# Designing a minibinder against a RusA family endodeoxyribonuclease

The target was a RusA family crossover junction endodeoxyribonuclease from Mycobacteriales.

Target sequence: MTYTLTVDIRKPPLTANEMRRAHYRTIAQKKKEAAEPVAWLVRQHQIPMLERVDVTVTWFAPDARRRDSDSLGPYCKAVLDALVAAQVLRDDDSRYVRQTAMRVEIDRTRPRIEIELKEVTE

Starting binder sequence: QEEIRAVVLTRESVERIAGGNPEVLQLIRDYARRVNPGYSPNYRAFTEEEYDELMRRIRALLAAQQ

Here is the predicted structure of the unmutated complex.
């Protein structure tokens, strides 16, 4: 089973650069901005608890030039935390998340973030 | 292999799509309430089909205003 959760935003709300530079209160707000769309998608589509998953976060950037300085790491962590909080994952360690991949693609017509949850089967 | 696809518009997304056009903003709100009775003013979640239909309705509205 594969779940693809799309957040219609032009860029991740939290980057590695922002983690280094922003005030703590601003970082907390951006973590909330990352988490709330995920929680809403899980609830709306009644996504069940998954036993174990491969997680892929893909940013479809509006152009290639802007991604050189950014890092998806903090955003991806915020997404995993949100999935644990929404009870899609029991926890975000290797018992429940086999791998995490972070990708940047280009899509000038529909910039977005896709979060793919692919169930690991035996 | 079955796949489920879902889309969320954030408040920032809605503001960007509306572009200051109050009729487009109202269309988004009305459509979201129709397809999602639990509608949240901060987030609008859709299936891909609902998202595509919403975008078609927005384009039609903008064309009619020209």
């Amino acid at each position: 089973m594969t779940y693809t959760l799309t957040v219609d935003i032009r860029k991740p709300p939290l980057t590695a650069n922002e983690m280094r530079r922003a005030h703590y209160r601003t970082i907390a707000q951006k973590k909330k901005e990352a988490a709330e769309p995920v929680a809403w998608l899980v609830r709306q589509h009644q996504i069940p608890m998954l036993e174990r998953v491969d997680v892929t976060v893909t940013w479809f950037a509006p152009d290639a030039r802007r991604r050189d300085s950014d890092s998806l790491g903090p955003y991806c962590k915020a997404v995993l935390d949100a999935l644990v909080a929404a009870q899609v994952l029991r926890d975000d360690d290797s018992r429940y998340v086999r791998q995490t991949a972070m990708r940047v693609e280009i899509d000038r017509t529909r910039p977005r973030i896709e979060i793919e949850l692919k169930e690991v089967t035996e | 292999q079955e796949e489920i696809r879902a889309v969320v518009l954030t408040r920032e997304s809605v503001e960007r799509i509306a572009g200051g056009n109050p009729e487009v903003l109202q269309l988004i709100r009305d459509y979201a309430r129709r397809v999602n009775p639990g509608y949240s003013p901060n987030y609008r979640a859709f299936t891909e089909e609902e998202y595509d239909e919403l975008m078609r309705r927005i384009r039609a509205l903008l064309a009619a205003q020209q």

Every structure and outcome here was computed, and none rests on a binding measurement.

## 1. R16L

With R16L in place, the binder was predicted to underperform the parent sequence. Arg16, in the binder's first helix, had formed a salt bridge with the target's Asp8 and rested against its Arg10. The leucine variant could not be placed on the target with confidence. Leucine carries no charge, so losing the pairing with Asp8 was a likely cause.

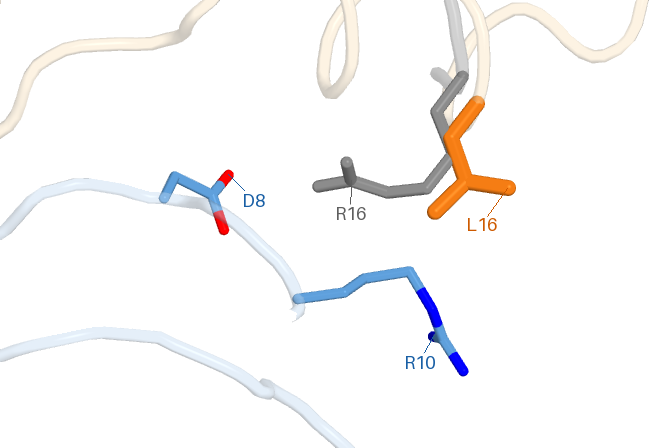
R16L is shown near the target's Asp8 and Arg10, with the old side chain gray, the new one orange and target residues blue. Only one of the repeated predictions is pictured each time, with dashes for its possible hydrogen bonds; the text counts only contacts that most of the models share.

## 2. V8N

Per the model, V8N probably lowered affinity for the target. Val8, in the binder's first strand, had made backbone hydrogen bonds with the target's Thr6 and Asp8, while its side chain met the target's Val7, Pro37 and Leu41. No reliable complex emerged with asparagine. A polar amide presumably suited this nonpolar patch poorly, and asparagine also favors strands less than valine does.

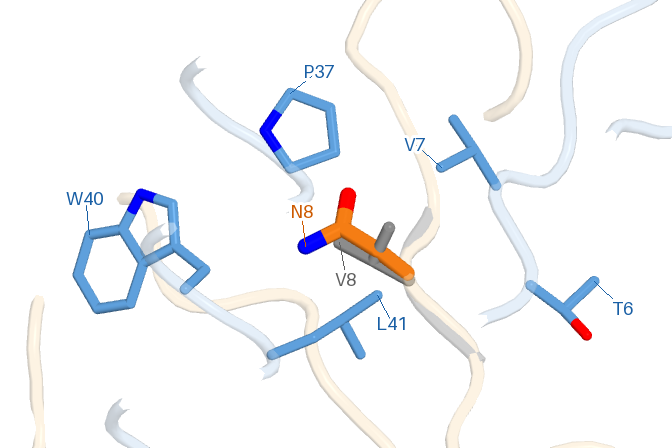
V8N is shown with the target's Thr6, Val7, Pro37, Trp40 and Leu41.

## 3. Y51H

According to the prediction, Y51H made the binder worse at holding the target. Tyr51, in the binder's third helix, had lain against the target's Arg110, and with histidine the binding arrangement became uncertain. Arginine often stacks well on a tyrosine ring, and the smaller imidazole may have been a poor substitute.

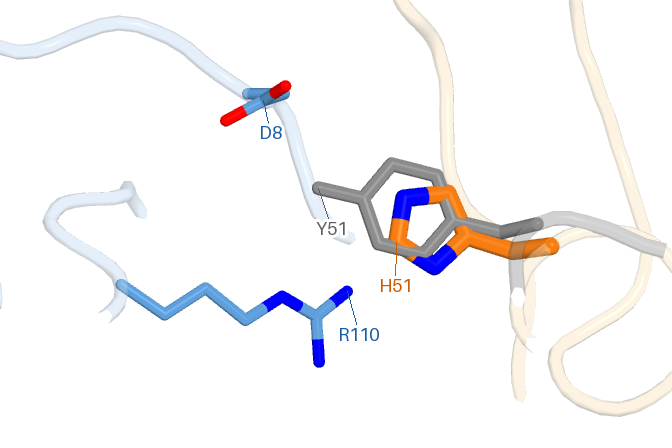
Y51H is shown with the target's Asp8 and Arg110.

## 4. I4S

The change modeled next was I4S, and it appeared to impair binding. Ile4, in the binder's first strand, had nestled against the target's Met1 and Tyr3 and made backbone hydrogen bonds with its Thr2 and Thr4. The serine variant found no convincing fit. Serine could offer the same backbone groups, so the cost probably lay in lost hydrophobic bulk and a weaker preference for strand geometry.

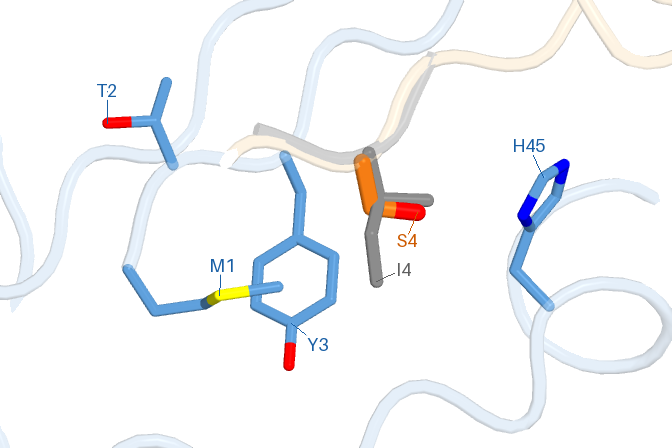
I4S is shown with the target's Met1, Thr2, Tyr3 and His45.

## 5. A6N

With A6N in place, the binder was expected to fall behind the parent sequence. Ala6, midway along the binder's first strand, had paired through its backbone with the target's Thr4 and Thr6 and touched its His45. Asparagine left the complex poorly defined. Partly burying an amide costs favorable interactions with water, and this site may have offered too little in return.

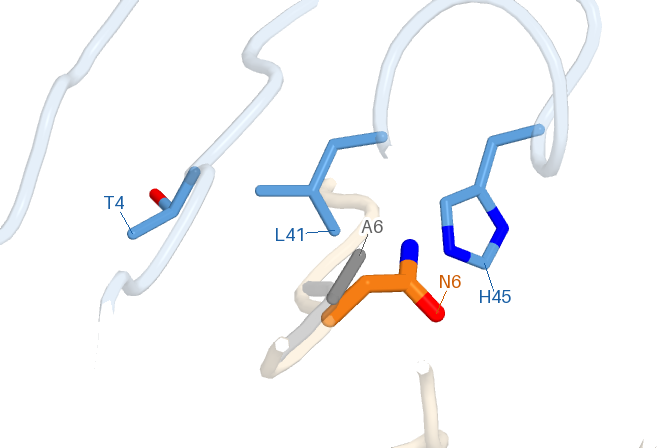
A6N is shown with the target's Thr4, Leu41 and His45.

## 6. V7A

Per the model, V7A probably weakened binding. The binder's Val7, also in the first strand, had leaned on the target's Thr6, and the alanine variant gave no dependable placement. Trimming the side chain would shrink that contact. Valine, branched at its beta carbon, may also have helped keep the strand extended for pairing.

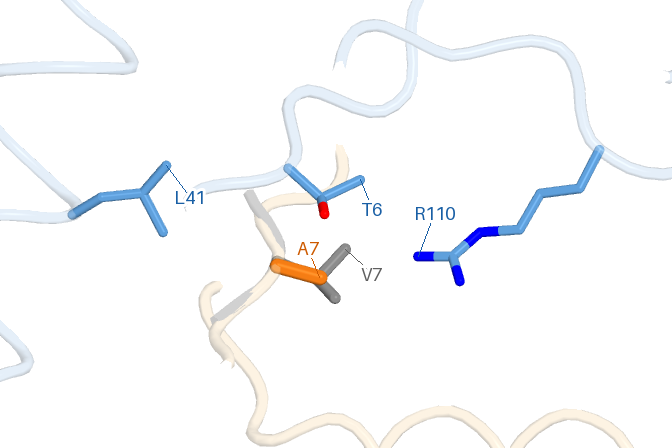
V7A is shown with the target's Thr6, Leu41 and Arg110.

## 7. Y43I

According to the prediction, Y43I loosened the binder's hold on the target. From a binder loop, Tyr43 had hydrogen bonded to the target's Glu36 and pressed against Glu36, Pro37 and Trp40 on a target helix. With isoleucine, the model could not settle on a trustworthy complex. Isoleucine lacks both the flat ring and the hydroxyl, and either loss could have mattered.

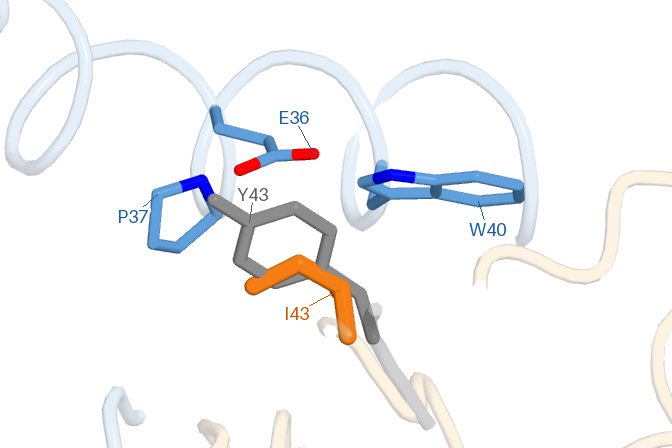
Y43I is shown with the target's Glu36, Pro37 and Trp40.

## 8. S13E

When S13E was modeled, it appeared to impair binding. Ser13, in the binder's first helix, had sat against the target's Asp8 and hydrogen bonded to its backbone. The variant's position on the target was uncertain. Glutamate would remove the short hydroxyl donor and bring a negative charge close to an aspartate, both plausible penalties.

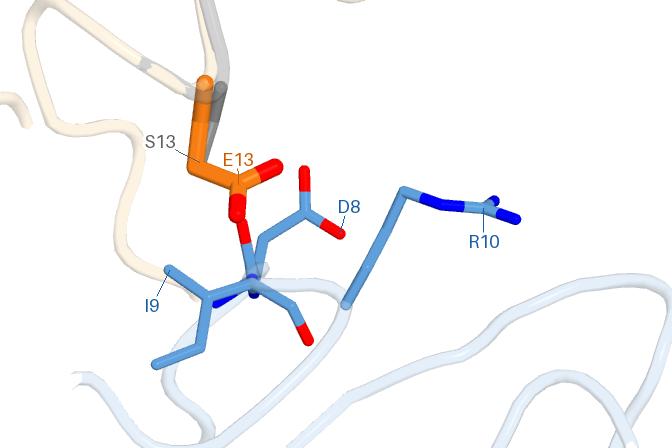
S13E is shown with the target's Asp8, Ile9 and Arg10, with the variant superimposed on the parent sequence's pose.

## 9. Y51F

With Y51F in place, the binder was computed to do worse than the parent sequence. Phenylalanine kept the kind of ring that the binder's Tyr51 had laid against the target's Arg110, yet no credible complex resulted. Together with Y51H, this suggested that an aromatic ring alone was insufficient. The hydroxyl seemed to matter, although the starting contacts did not show why.

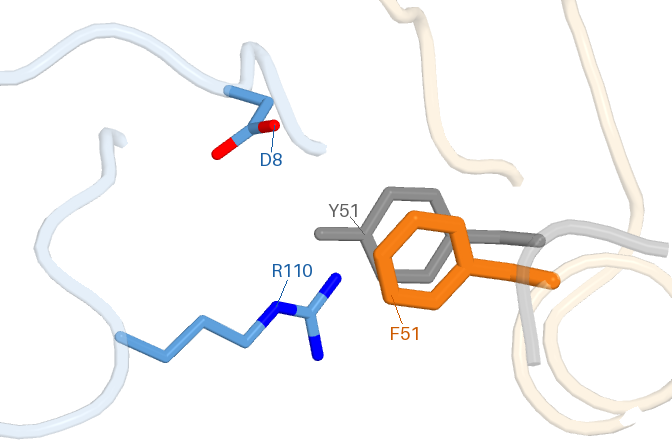
Y51F is shown with the target's Asp8 and Arg110.

## 10. A6F

Per the model, A6F probably boosted affinity for the target. The binder's Phe6 kept the backbone pairing with the target's Thr4 and Thr6. Where alanine had reached only His45, the ring met the target's Leu41, His45 and Ile47. Elsewhere, the binder's Ala45 came against Leu41, and its Glu48 lost a salt bridge with the target's Arg110.

The ring seemed to fill a largely nonpolar space that alanine had left open and asparagine had suited poorly. A6F was carried forward into the parent sequence.

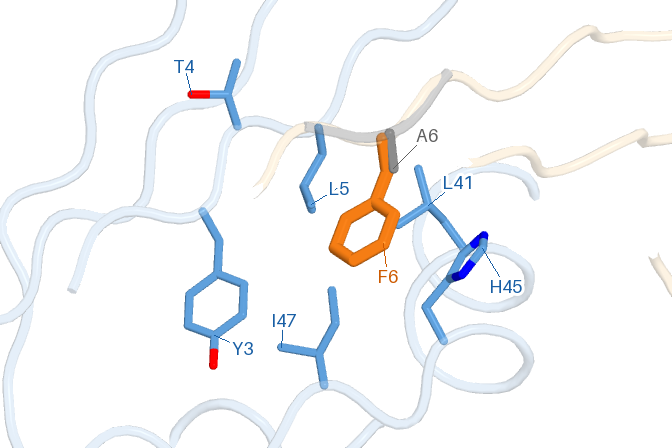
A6F is shown with the target's Tyr3, Thr4, Leu5, Leu41, His45 and Ile47.

## 11. G38L

According to the prediction, G38L made the binder far better at holding the target. Gly38, in a binder loop, had only grazed the target's Trp40, whereas leucine lay against Trp40, Arg43 and Gln44 on the target helix. The binder's Pro37 also reached Gln44, while its Thr10 lost contact with the target's Ile9.

Arginine and glutamine have nonpolar stems that, like a tryptophan ring, can accommodate leucine. Covering that surface, and perhaps making the loop less flexible, could explain the large gain. G38L joined A6F in the parent sequence.

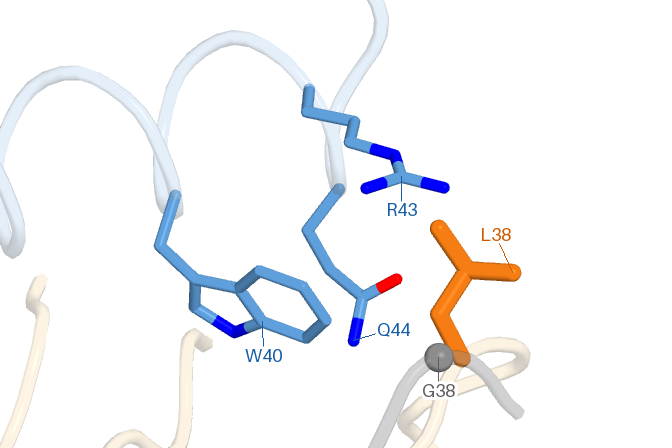
G38L is shown with the target's Trp40, Arg43 and Gln44.

## 12. R44P

R44P was modeled next, and it appeared to enhance binding. This binder loop position made little direct contact: arginine had brushed the target's Trp40, and proline only skimmed its Gln44. However, the flanking binder residues Tyr43 and Ala45 gained backbone hydrogen bonds to Gln44. The binder's Pro37 slipped away from Gln44, and its Leu38 from Trp40.

Proline restricts the backbone, so it may have held its neighbors in a shape suited to those bonds. The change was kept, making the parent sequence A6F/G38L/R44P.

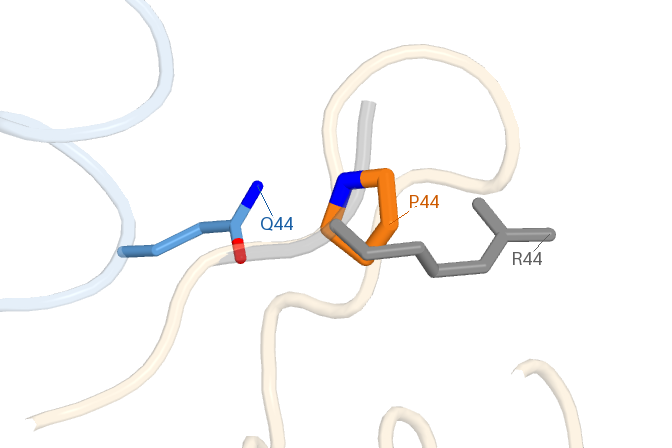
R44P is shown with the target's Gln44.

## 13. A45I

With A45I in place, the binder was predicted to fall far short of the parent sequence. Ala45, in the binder's second strand, had fitted against the target's Leu41 and Gln44, with a backbone hydrogen bond to Gln44. Isoleucine extended the contact to the target's Trp40 and His45 but lost that bond. The binder's Tyr43 and Phe46 lost their backbone bonds to Gln44 and His45 respectively, and its Asn36 left Gln44.

A new backbone bond from the binder's Leu38 to Gln44 and the return of the Glu48 salt bridge did not compensate. The bulkier side chain probably pushed this segment out of its close fit. The change was dropped.

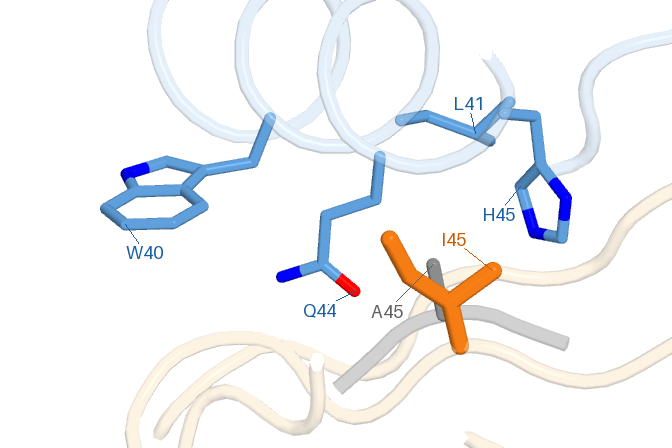
A45I is shown with the target's Trp40, Leu41, Gln44 and His45.

## 14. F46T

Per the model, F46T probably lowered affinity sharply. Position 46, in the binder's second strand, made a backbone hydrogen bond to the target's His45 with either residue. Nearby, the binder's Tyr43 lost its backbone bond to the target's Gln44, and its Ala45 lost contact with Leu41. The binder's Phe6, Leu38 and Glu48 gained interactions with the target's Tyr3, Gln44 and Arg110 respectively.

The direct contact did not explain so large a decline. The phenylalanine may have supported the binder's own fold and so positioned its neighbors. The parent sequence retained it.

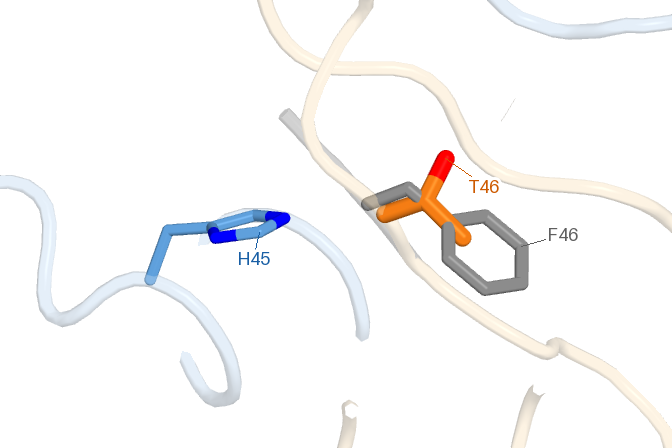
F46T is shown with the target's His45.

## 15. F6Q

According to the prediction, F6Q made the binder worse at holding the target. Glutamine preserved the strand pairing and the contacts with the target's Leu41 and His45, and added a hydrogen bond to His45, but it no longer reached Ile47. The binder's Leu38 also lost contact with the target's Gln44, and its Phe46 lost the backbone bond to His45.

Taken with alanine and asparagine, this suggested that broad nonpolar contact was worth more here than a polar bond. Phe6 stayed.

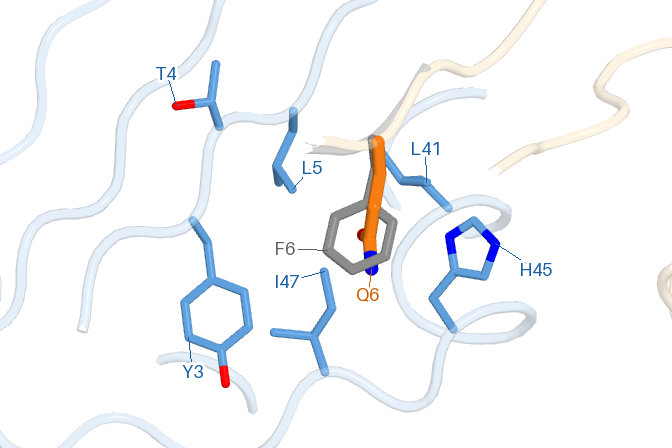
F6Q is shown with the target's Tyr3, Thr4, Leu5, Leu41, His45 and Ile47.

## 16. S13E

S13E was modeled again, now on A6F/G38L/R44P, and it appeared to impair binding. The binder's Glu13 still touched the target's Asp8 but lacked serine's hydrogen bond to its backbone. The binder's Arg16 also lost its salt bridge with Asp8, although its Tyr51 gained a hydrogen bond to that residue. As in round 8, an acidic side chain seemed a poor neighbor for Asp8, and serine was retained.

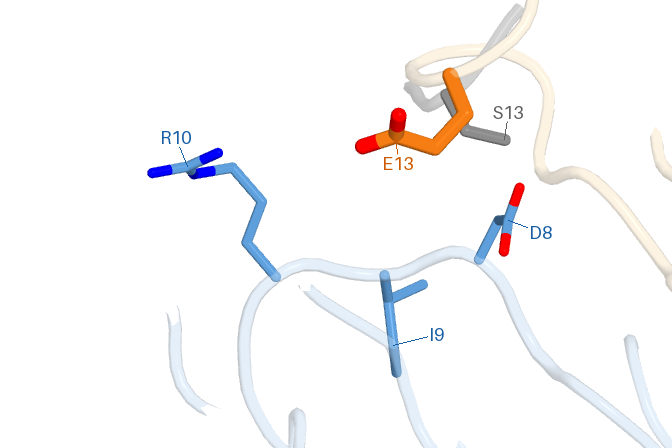
S13E is shown with the target's Asp8, Ile9 and Arg10.

## What the predictions favor

The best design was A6F/G38L/R44P, which had a confidently modeled interface and was predicted to bind far better than the starting binder.

Final binder sequence: QEEIRFVVLTRESVERIAGGNPEVLQLIRDYARRVNPLYSPNYPAFTEEEYDELMRRIRALLAAQQ

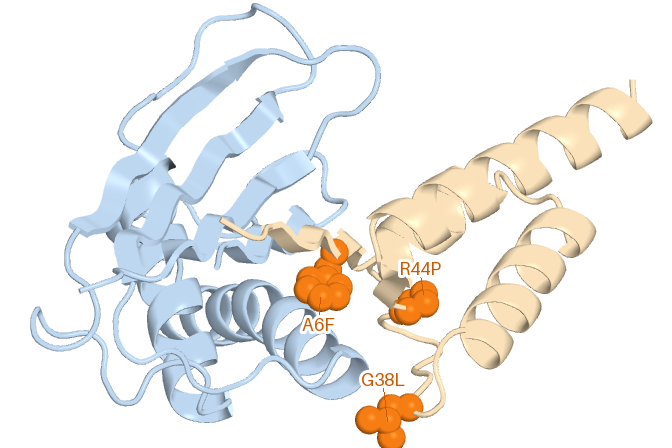
The final complex is shown with the target pale blue, the binder pale orange and the side chains that differ from the start as orange spheres.

The predictions favored a binder strand paired with the target's backbone from Thr2 to Asp8 and carrying nonpolar side chains: Ile4, Phe6, Val7 and Val8. Phe6 suited the space bounded by the target's Leu41, His45 and Ile47. Polar replacements at binder positions 4, 6 and 8 fared worse, as did shortening Val7.

Along the target helix, they favored the binder's Tyr43 against Glu36, Pro37 and Trp40, and its Leu38 against Arg43 and Gln44. Proline at binder position 44, a small alanine at 45 and phenylalanine at 46 seemed to keep the backbone close to the target's Gln44 and His45. The largest predicted losses came from enlarging Ala45 and replacing Phe46 with threonine, even though both variants added contacts.

Around the target's Asp8, they favored a small hydrogen bond donor at binder position 13 and a positive charge at 16, and disfavored a nearby glutamate. Against the target's Arg110, tyrosine at binder position 51 was preferred over histidine or phenylalanine.